# An antibody Fv against an archaeal ferredoxin

The surface covered by this antibody is mostly loop: a cysteine-bearing stretch, the end of a nearby helix, and the target's C-terminal tail. The target is a ferredoxin from Candidatus Pacearchaeota. Every structure and every judgement of binding here is computed, not measured.

Target sequence: MAKVKVGDNSLEVSDGDSLKESCESLGVLFACEEGVCGTCEVKVLSGGNNLTPPTDAEKTFGVDIKGGKRLACQCCLKKGNVDLEYNPYG

Starting Fv: VH: EVKLVESGGGLVQPGGSRKLSCAASGFTFSDYFMAWVRQAPGKGPEWVAFIRDNGNYAYYADTVTGRFTISRENAKNTLYLEMSSLRSEDTAMYYCARNLLKGGKFIAIAYWGQGTSVTVSS VL: DVVMTQTPLSLPVSLGDQASISCRSSQSFPNKYALHFLHWYLQKPGQSPKLLIYKLSDRFSGVPDRFSGSGSGTDFTLKISRVEAEDLGVYFCSQFVKMPPTFGGGTKLEIK

Here is the predicted structure of the unmutated complex.
């Protein structure tokens, strides 16, 4: 079983699951129905290698991948754990 | 002091075009997502579009997609809205708007310009 | 789109009264942190809107402490503890949780 942590809260998920449902339950916002709006941007604290690779949409938007940022709407957790930070107000 | 000054409004016929400008000062323009918001007389504001801080990504309301283009020149501290195929329902005061915080995402409008009026009438 | 419905449309008051303005969203939001994307604006006559309250309840810079925001679920409230003449104008609630951001139709605060 894989595990997603956002701040102090966590959920168990299935291998390969999108981060959308779990991260939304843990307080991440997913605002856009089409395109990419940046609202779901998270900082990866650990377990980034367990996420699917950066998408073309993340690159087009200009997500700071090298600085540890991902768009949670673009990620699946392949297996293992991921630890994320979400702070839209800085 | 944050200052946003719109220009380029006026009377235009249906099907016509307009380009609005917003001159920004009092902050580091290139650090902030920017937006256009419009307000028809007697109505609440309606969000039109945002553009990210570097200018390389924009997001539009469905009501304007394909007709309006938001852009920015960070070297000139200027935001633009190019409007085409204008309709009577586009008649409004158009406001330049700045995001609350630097970077990342558009979370709130902290500052509004004085507005420039666009009237679409035959 | 999320529709923000304000009541009342017009709120006549005497100076010094407490005023309360309601806003209701057409959709529930996915979590409690979404409420931090609920904001209030004041548009005085002949002016553009100005940010008043953000994050549901935080006052923007320069906003007097007589203004307070609160809410839960789909129901949100702006209160003014003692109305002053400078508070008159049209108040708009807004949500920036879902794209597009949307605003209420407004509540006009005016003197009896």
């Amino acid at each position: 079983m894989a595990k997603v942590k956002v701040g102090d809260n966590s959920l168990e998920v299935s291998d390969g699951d999108s981060l959308k449902e779990s991260c939304e339950s843990l307080g991440v916002l997913f605002a856009c129905e089409e395109g990419v709006c940046g609202t779901c941007e998270v900082k990866v604290l650990s377990g980034g290698n367990n996420l699917t690779p950066p998408t073309d949409a993340e690159k087009t938007f200009g997500v700071d991948i090298k600085g540890g940022k991902r768009l949670a709407c673009q990620c699946c957790l392949k297996k293992g754990n991921v630890d994320l930070e979400y702070n839209p107000y800085g | 002091e944050v200052k946003l000054v719109e220009s380029g409004g006026g009377l235009v016929q249906p099907g016509g075009s307009r380009k609005l400008s917003c001159a920004a000062s009092g902050f580091t323009f290139s650090d902030y997502f920017m937006a256009w918001v419009r307000q028809a007389p007697g109505k609440g504001p309606e969000w039109v579009a945002f553009i990210r801080d570097n200018g390389n990504y924009a997001y539009y309301a469905d009501t304007v997609t394909g007709r309006f283009t938001i852009s920015r020149e960070n070297a000139k501290n200027t935001l633009y809205l190019e409007m085409s195929s204008l309709r009577s329902e586009d008649t409004a005061m158009y406001y330049c708007a700045r995001n609350l915080l630097k970077g990342g995402k558009f979370i709130a409008i902290a500052y509004w310009g004085q507005g420039t009026s666009v009237t679409v009438s035959s | 789109d999320v529709v923000m419905t304000q009541t009342p449309l017009s709120l006549p008051v005497s100076l010094g009264d407490q005023a309360s303005i309601s806003c209701r969203s057409s959709q529930s939001f996915p979590n409690k942190y979404a409420l931090h994307f609920l904001h209030w604006y004041l548009q005085k006559p002949g002016q553009s809107p100005k940010l008043l309250i953000y994050k549901l309840s935080d006052r923007f810079s320069g906003v007097p402490d007589r203004f307070s925001g609160s809410g839960s679920g789909t129901d949100f409230t702006l209160k003014i503890s003692r109305v002053e003449a400078e508070d008159l104008g049209v108040y708009f609630c807004s949500q920036f949780v879902k794209m597009p951001p949307t605003f209420g139709g407004g509540t006009k605060l005016e003197i009896k």

Heavy- and light-chain residues carry the prefixes H: and L:, target residues carry none, and numbering is sequential along each chain. Each mutant is built on and compared with the template, the best design up to that point.

## H:F50Y, H:R52F, L:K55I and L:M99V

In CDR-H2, H:F50 grazes C37 and H:R52 hydrogen-bonds to the F61 backbone. L:K55 in CDR-L2 lies against Y89, while L:M99 in CDR-L3 touches C37 and shares a backbone hydrogen bond with A31.

The predicted loss is large, and the mutant is dropped. No reliable complex emerges. Phenylalanine cannot replace arginine's hydrogen bond, but any of the changes could be responsible.

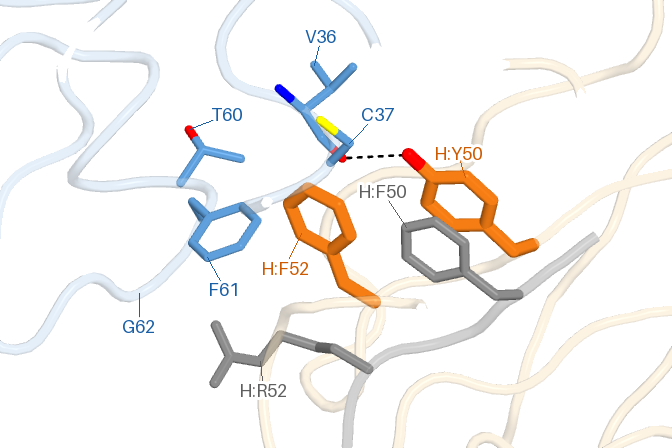
H:R52F and H:F50Y beside V36, C37 and F61, with old side chains in gray, new ones in orange and target residues in blue. Throughout, dashed lines are the polar contacts of just the one model drawn; the discussion ignores those that don't recur across predictions.

## L:H36S

L:H36, in CDR-L1, hydrogen-bonds to Y89 through its backbone.

The modelled interface improves, and this mutant becomes the template. Serine keeps the bond and also rests against Y89. Elsewhere, H:K105 gains a salt bridge to E41, L:N31 bonds to the G27 backbone, and L:Y33 reaches L29. Contacts fade between H:L100 and Y89, H:K105 and T39, and L:P30 and E24. The smaller side chain may let the target settle differently.

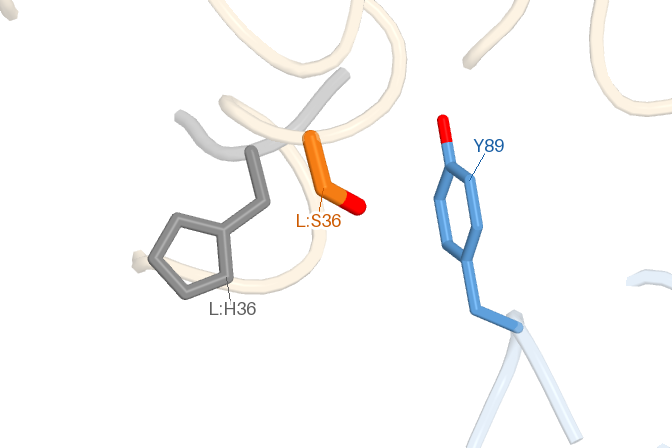
L:H36S next to Y89.

## H:Y57F

H:Y57, in CDR-H2, lies against V36, T60 and F61 and hydrogen-bonds to the V36 backbone.

The change is predicted to be neutral, so the template stays. Phenylalanine loses the bond but keeps the packing, and L:M99 picks up its backbone bond with A31 again. The hydroxyl appears dispensable.

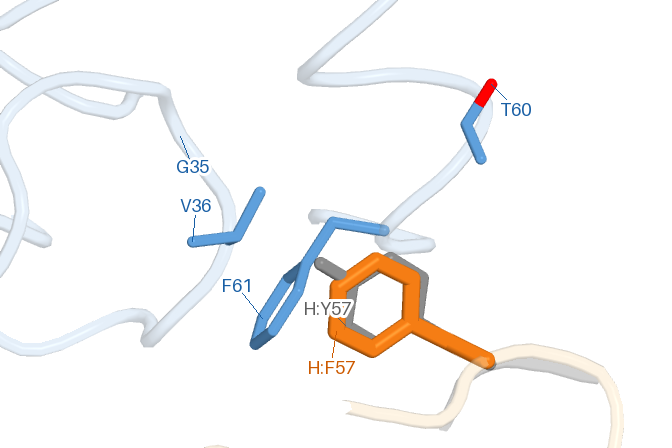
H:Y57F among G35, V36, T60 and F61.

## L:Y54D

The framework residue L:Y54 sits against Y89.

This mutant is less likely to bind, by the model, and is set aside. Aspartate hardly reaches Y89. A short, charged side chain is probably a poor substitute for a ring beside this aromatic residue.

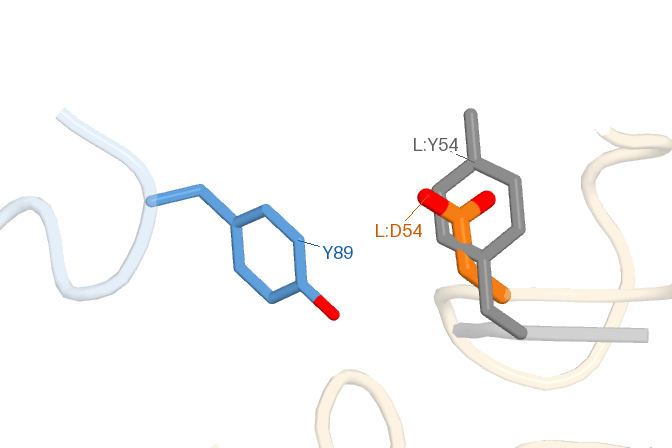
L:Y54D and the target's Y89.

## H:L101F, H:K105N, H:I107M and L:K98F

In CDR-H3, H:L101 and H:I107 touch Y89, while H:K105 contacts G38 and P88 and pairs with E41. L:K98, in CDR-L3, hydrogen-bonds to the F30 backbone.

Together the changes are predicted to be strongly deleterious, and none is kept. The model cannot place the antibody with confidence. Losing both lysines' polar interactions could contribute, as could altered packing around Y89.

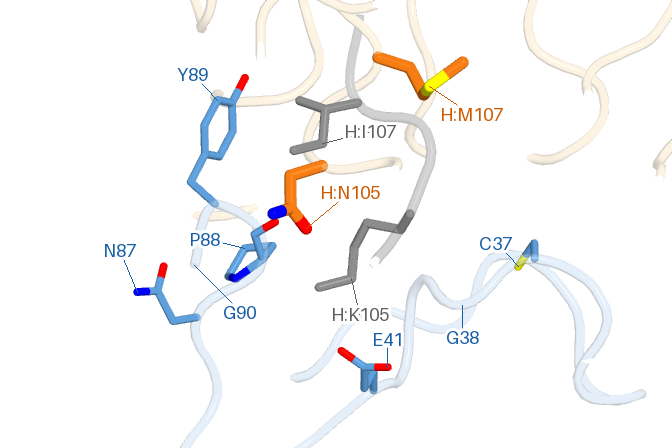
H:K105N and H:I107M, overlaid on the template's pose, near G38, E41, P88 and Y89.

## L:F37S

L:F37, in CDR-L1, covers L29 and P88.

The result is a predicted loss, leaving the template as it is. Serine only brushes L29 and Y89, and is presumably too small and polar to cover this hydrophobic patch.

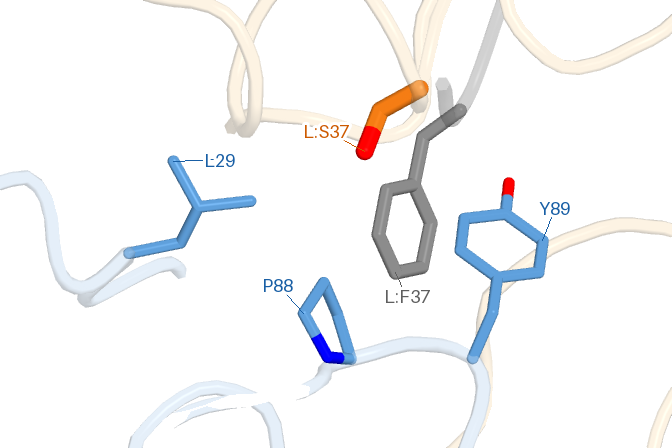
L:F37S facing L29, P88 and Y89.

## H:I107F

H:I107 presses against Y89 from CDR-H3.

The modelled interface deteriorates sharply, and phenylalanine is rejected. With no dependable binding geometry, the cause is uncertain, but a rigid ring may not fit where isoleucine does. This change alone is enough to disrupt the prediction.

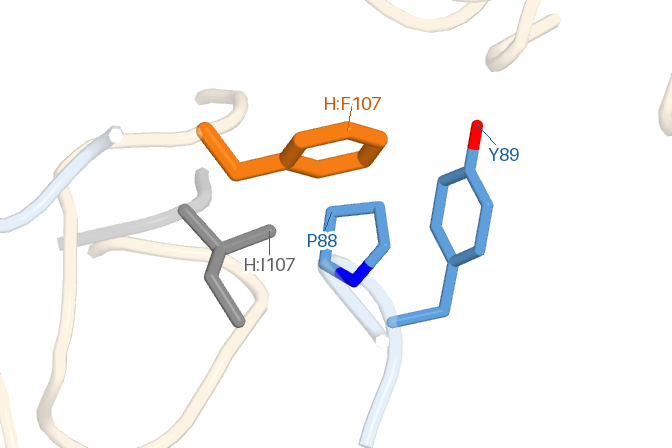
H:I107F close to P88 and Y89.

## H:Y59F, H:I107L, L:S36P and L:Y54I

H:Y59, in CDR-H2, touches V36. H:I107, L:S36 and L:Y54 all meet Y89, with L:S36 also bonding to it through its backbone.

This combination is expected to hurt badly and is discarded. No convincing complex forms. Proline restricts the backbone and lacks an amide hydrogen, which could disturb the bond to Y89, though its effect is not isolated.

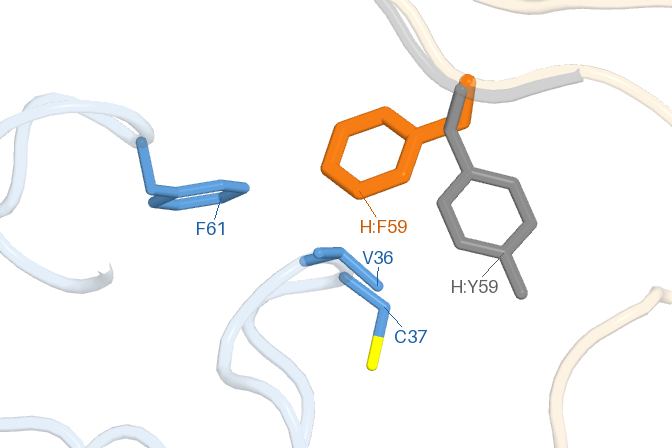
H:Y59F, superimposed on the template's pose, with V36, C37 and F61.

## H:F50R, H:L100F, H:G104A and L:Y33Q

The heavy-chain residues make only glancing contacts: H:F50 with V36 and C37, H:L100 with Y89, and H:G104 with E41 and F61. L:Y33, in CDR-L1, spreads across G27, L29, Y86 and P88.

By the model, this mutant is far less likely to bind, and the template stands. Its placement on the target is unresolved. Removing the broad tyrosine contact is one plausible cause, and stiffening CDR-H3 at its glycine is another.

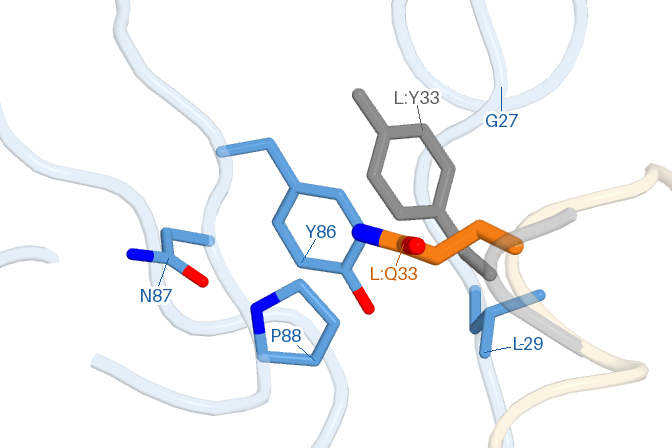
L:Y33Q, laid over the template's pose, alongside G27, L29, Y86 and P88.

## H:L101M

H:L101 is one of the CDR-H3 residues touching Y89.

The prediction is essentially unchanged, and leucine stays. Methionine makes the same contact, suggesting some tolerance for similarly sized hydrophobic side chains.

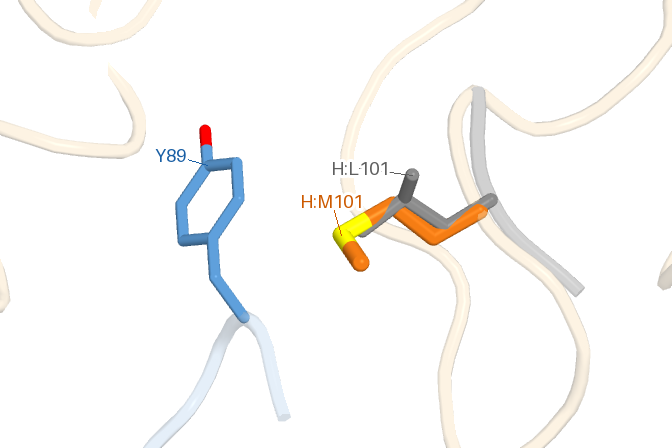
H:L101M beside Y89.

## L:K55Q

L:K55 lies against Y89 from CDR-L2.

Glutamine is predicted to be deleterious and is not adopted. It still touches Y89, and L:F37 now does too, so the contacts do not explain the loss. Lysine's positive charge might suit the aromatic ring or this acidic target.

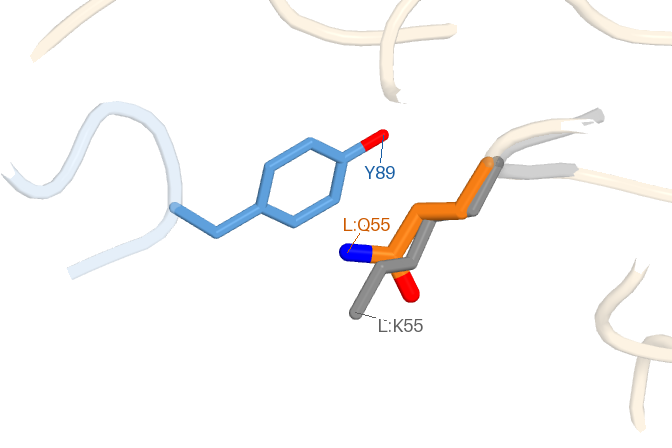
L:K55Q with Y89.

## H:R52N, H:L100I, L:F37I and L:K55V

H:R52 hydrogen-bonds to the backbones of F61 and G62, and H:L100 skims Y89. L:F37 covers L29 and P88, and L:K55 meets Y89.

A large predicted loss rules out this set. The model finds no trustworthy arrangement of the partners. Asparagine may be too short to reach arginine's partners, and valine removes the L:K55 charge, but the effects cannot be separated.

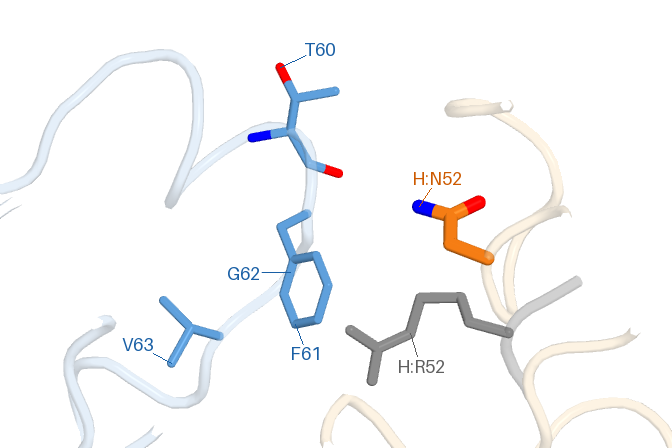
H:R52N near T60, F61, G62 and V63.

## L:S36Y

L:S36 rests against Y89 and bonds to it through its backbone.

Tyrosine is expected to hurt severely, so serine remains. The complex is no longer confidently modelled. Since serine also outperforms histidine, space here is probably limited.

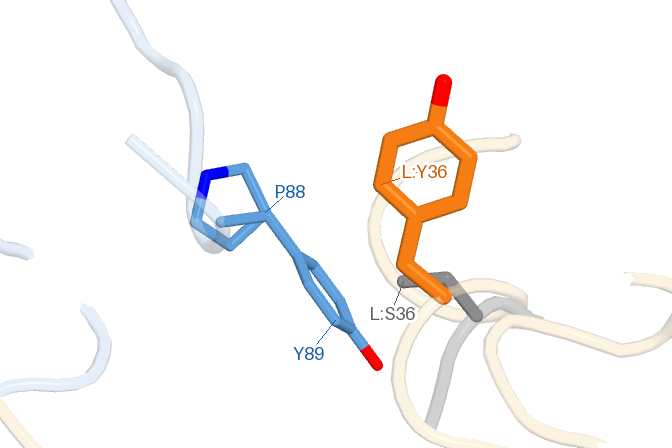
L:S36Y next to P88 and Y89.

## L:F37M

L:F37 presents its ring to L29 and P88.

The change is predicted to be beneficial and enters the template. Methionine retains both contacts and adds Y89, while L:Y54 loses its close contact with that residue. Unlike serine, methionine offers substantial nonpolar surface, and its flexibility may fit the patch better than a rigid ring.

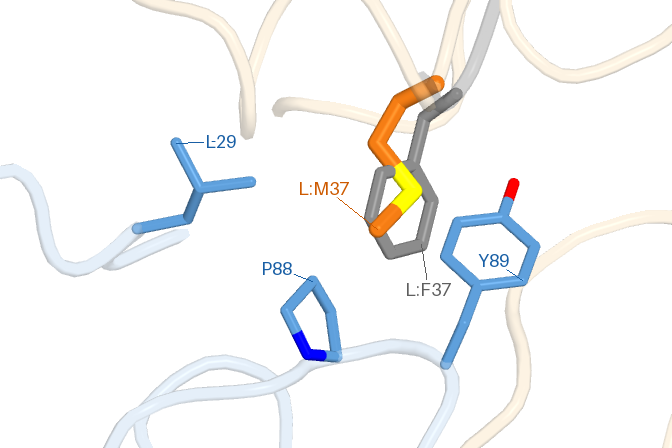
L:F37M against L29, P88 and Y89.

## H:Y57F, H:L101I, H:K105R and L:Y54F

H:Y57 contacts V36, T60 and F61 and bonds to the V36 backbone. H:L101 touches Y89, which L:Y54 now only grazes. H:K105 pairs with E41 and lies against P88.

The set yields a predicted gain, and all its changes pass into the template. H:R105 keeps the salt bridge, contacts G38 and P88, and hydrogen-bonds to the backbones of G38, N87 and P88. H:F57 keeps its packing without the hydrogen bond, H:I101 still touches Y89, and L:F54 remains marginal. L:S36 loses its packing against Y89. Arginine's guanidinium group, able to donate several hydrogen bonds, is a plausible source of the gain, but it is not tested alone.

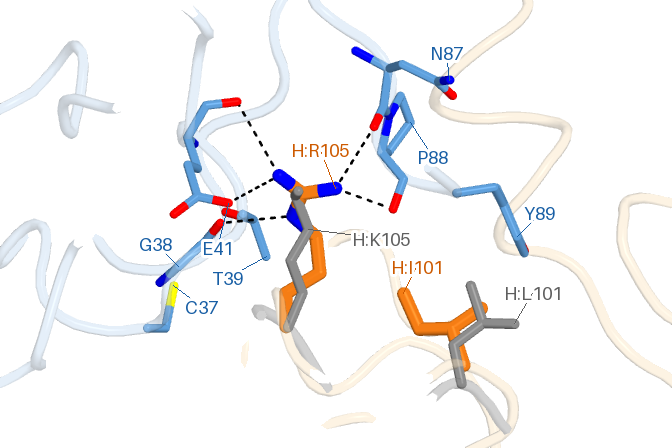
H:K105R and H:L101I with G38, E41, N87, P88 and Y89.

## H:F57Y

H:F57 lies against V36, T60 and F61.

Restoring tyrosine is predicted to be neutral, and phenylalanine is retained. The hydrogen bond to the V36 backbone returns without evident benefit, again suggesting that the hydroxyl matters little.

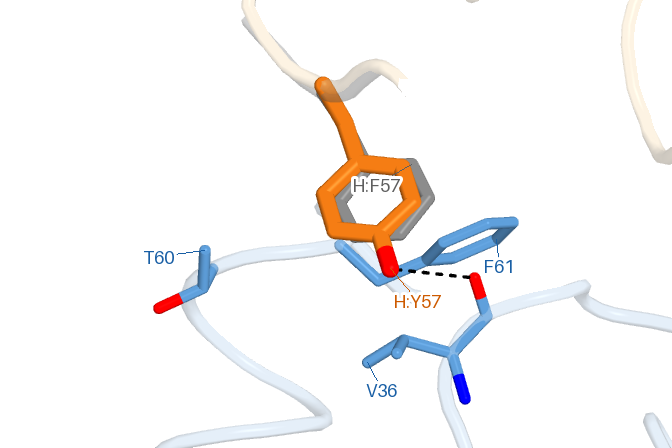
H:F57Y beside V36, T60 and F61.

## The final design

The best design carries H:Y57F, H:L101I, H:K105R, L:H36S, L:F37M and L:Y54F. It is far more likely to bind than the starting Fv, by the model, although confidence in its interface is only moderate.

Final Fv: VH: EVKLVESGGGLVQPGGSRKLSCAASGFTFSDYFMAWVRQAPGKGPEWVAFIRDNGNFAYYADTVTGRFTISRENAKNTLYLEMSSLRSEDTAMYYCARNLIKGGRFIAIAYWGQGTSVTVSS VL: DVVMTQTPLSLPVSLGDQASISCRSSQSFPNKYALSMLHWYLQKPGQSPKLLIFKLSDRFSGVPDRFSGSGSGTDFTLKISRVEAEDLGVYFCSQFVKMPPTFGGGTKLEIK

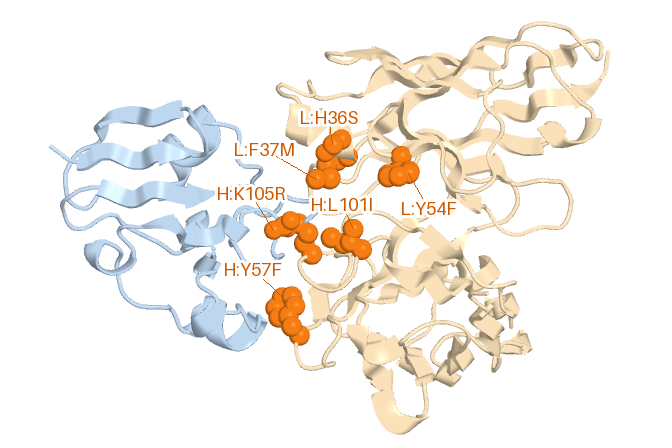
The whole final complex, with the target in pale blue, the binder in pale orange and side chains that differ from the start as orange spheres.

## What this target wants

The predictions favor enclosing P88 and Y89 with closely fitted side chains: isoleucine at H:107, a medium-sized hydrophobic residue at H:101, small serine at L:36, flexible methionine at L:37 and lysine at L:55. At L:54, the better designs keep an aromatic ring.

Around this core, the favored design uses H:R105 to engage E41 and nearby backbone, and either phenylalanine or tyrosine at H:57 to cover V36, T60 and F61. It also retains H:F33 and H:R52 at F61, L:N31 and L:Y33 around G27, and L:K98 and L:M99 along F30 and A31, though none of these is tested individually.

The predictions argue most strongly against phenylalanine at H:107 and tyrosine at L:36. They also disfavor serine at L:37, aspartate at L:54 and glutamine at L:55.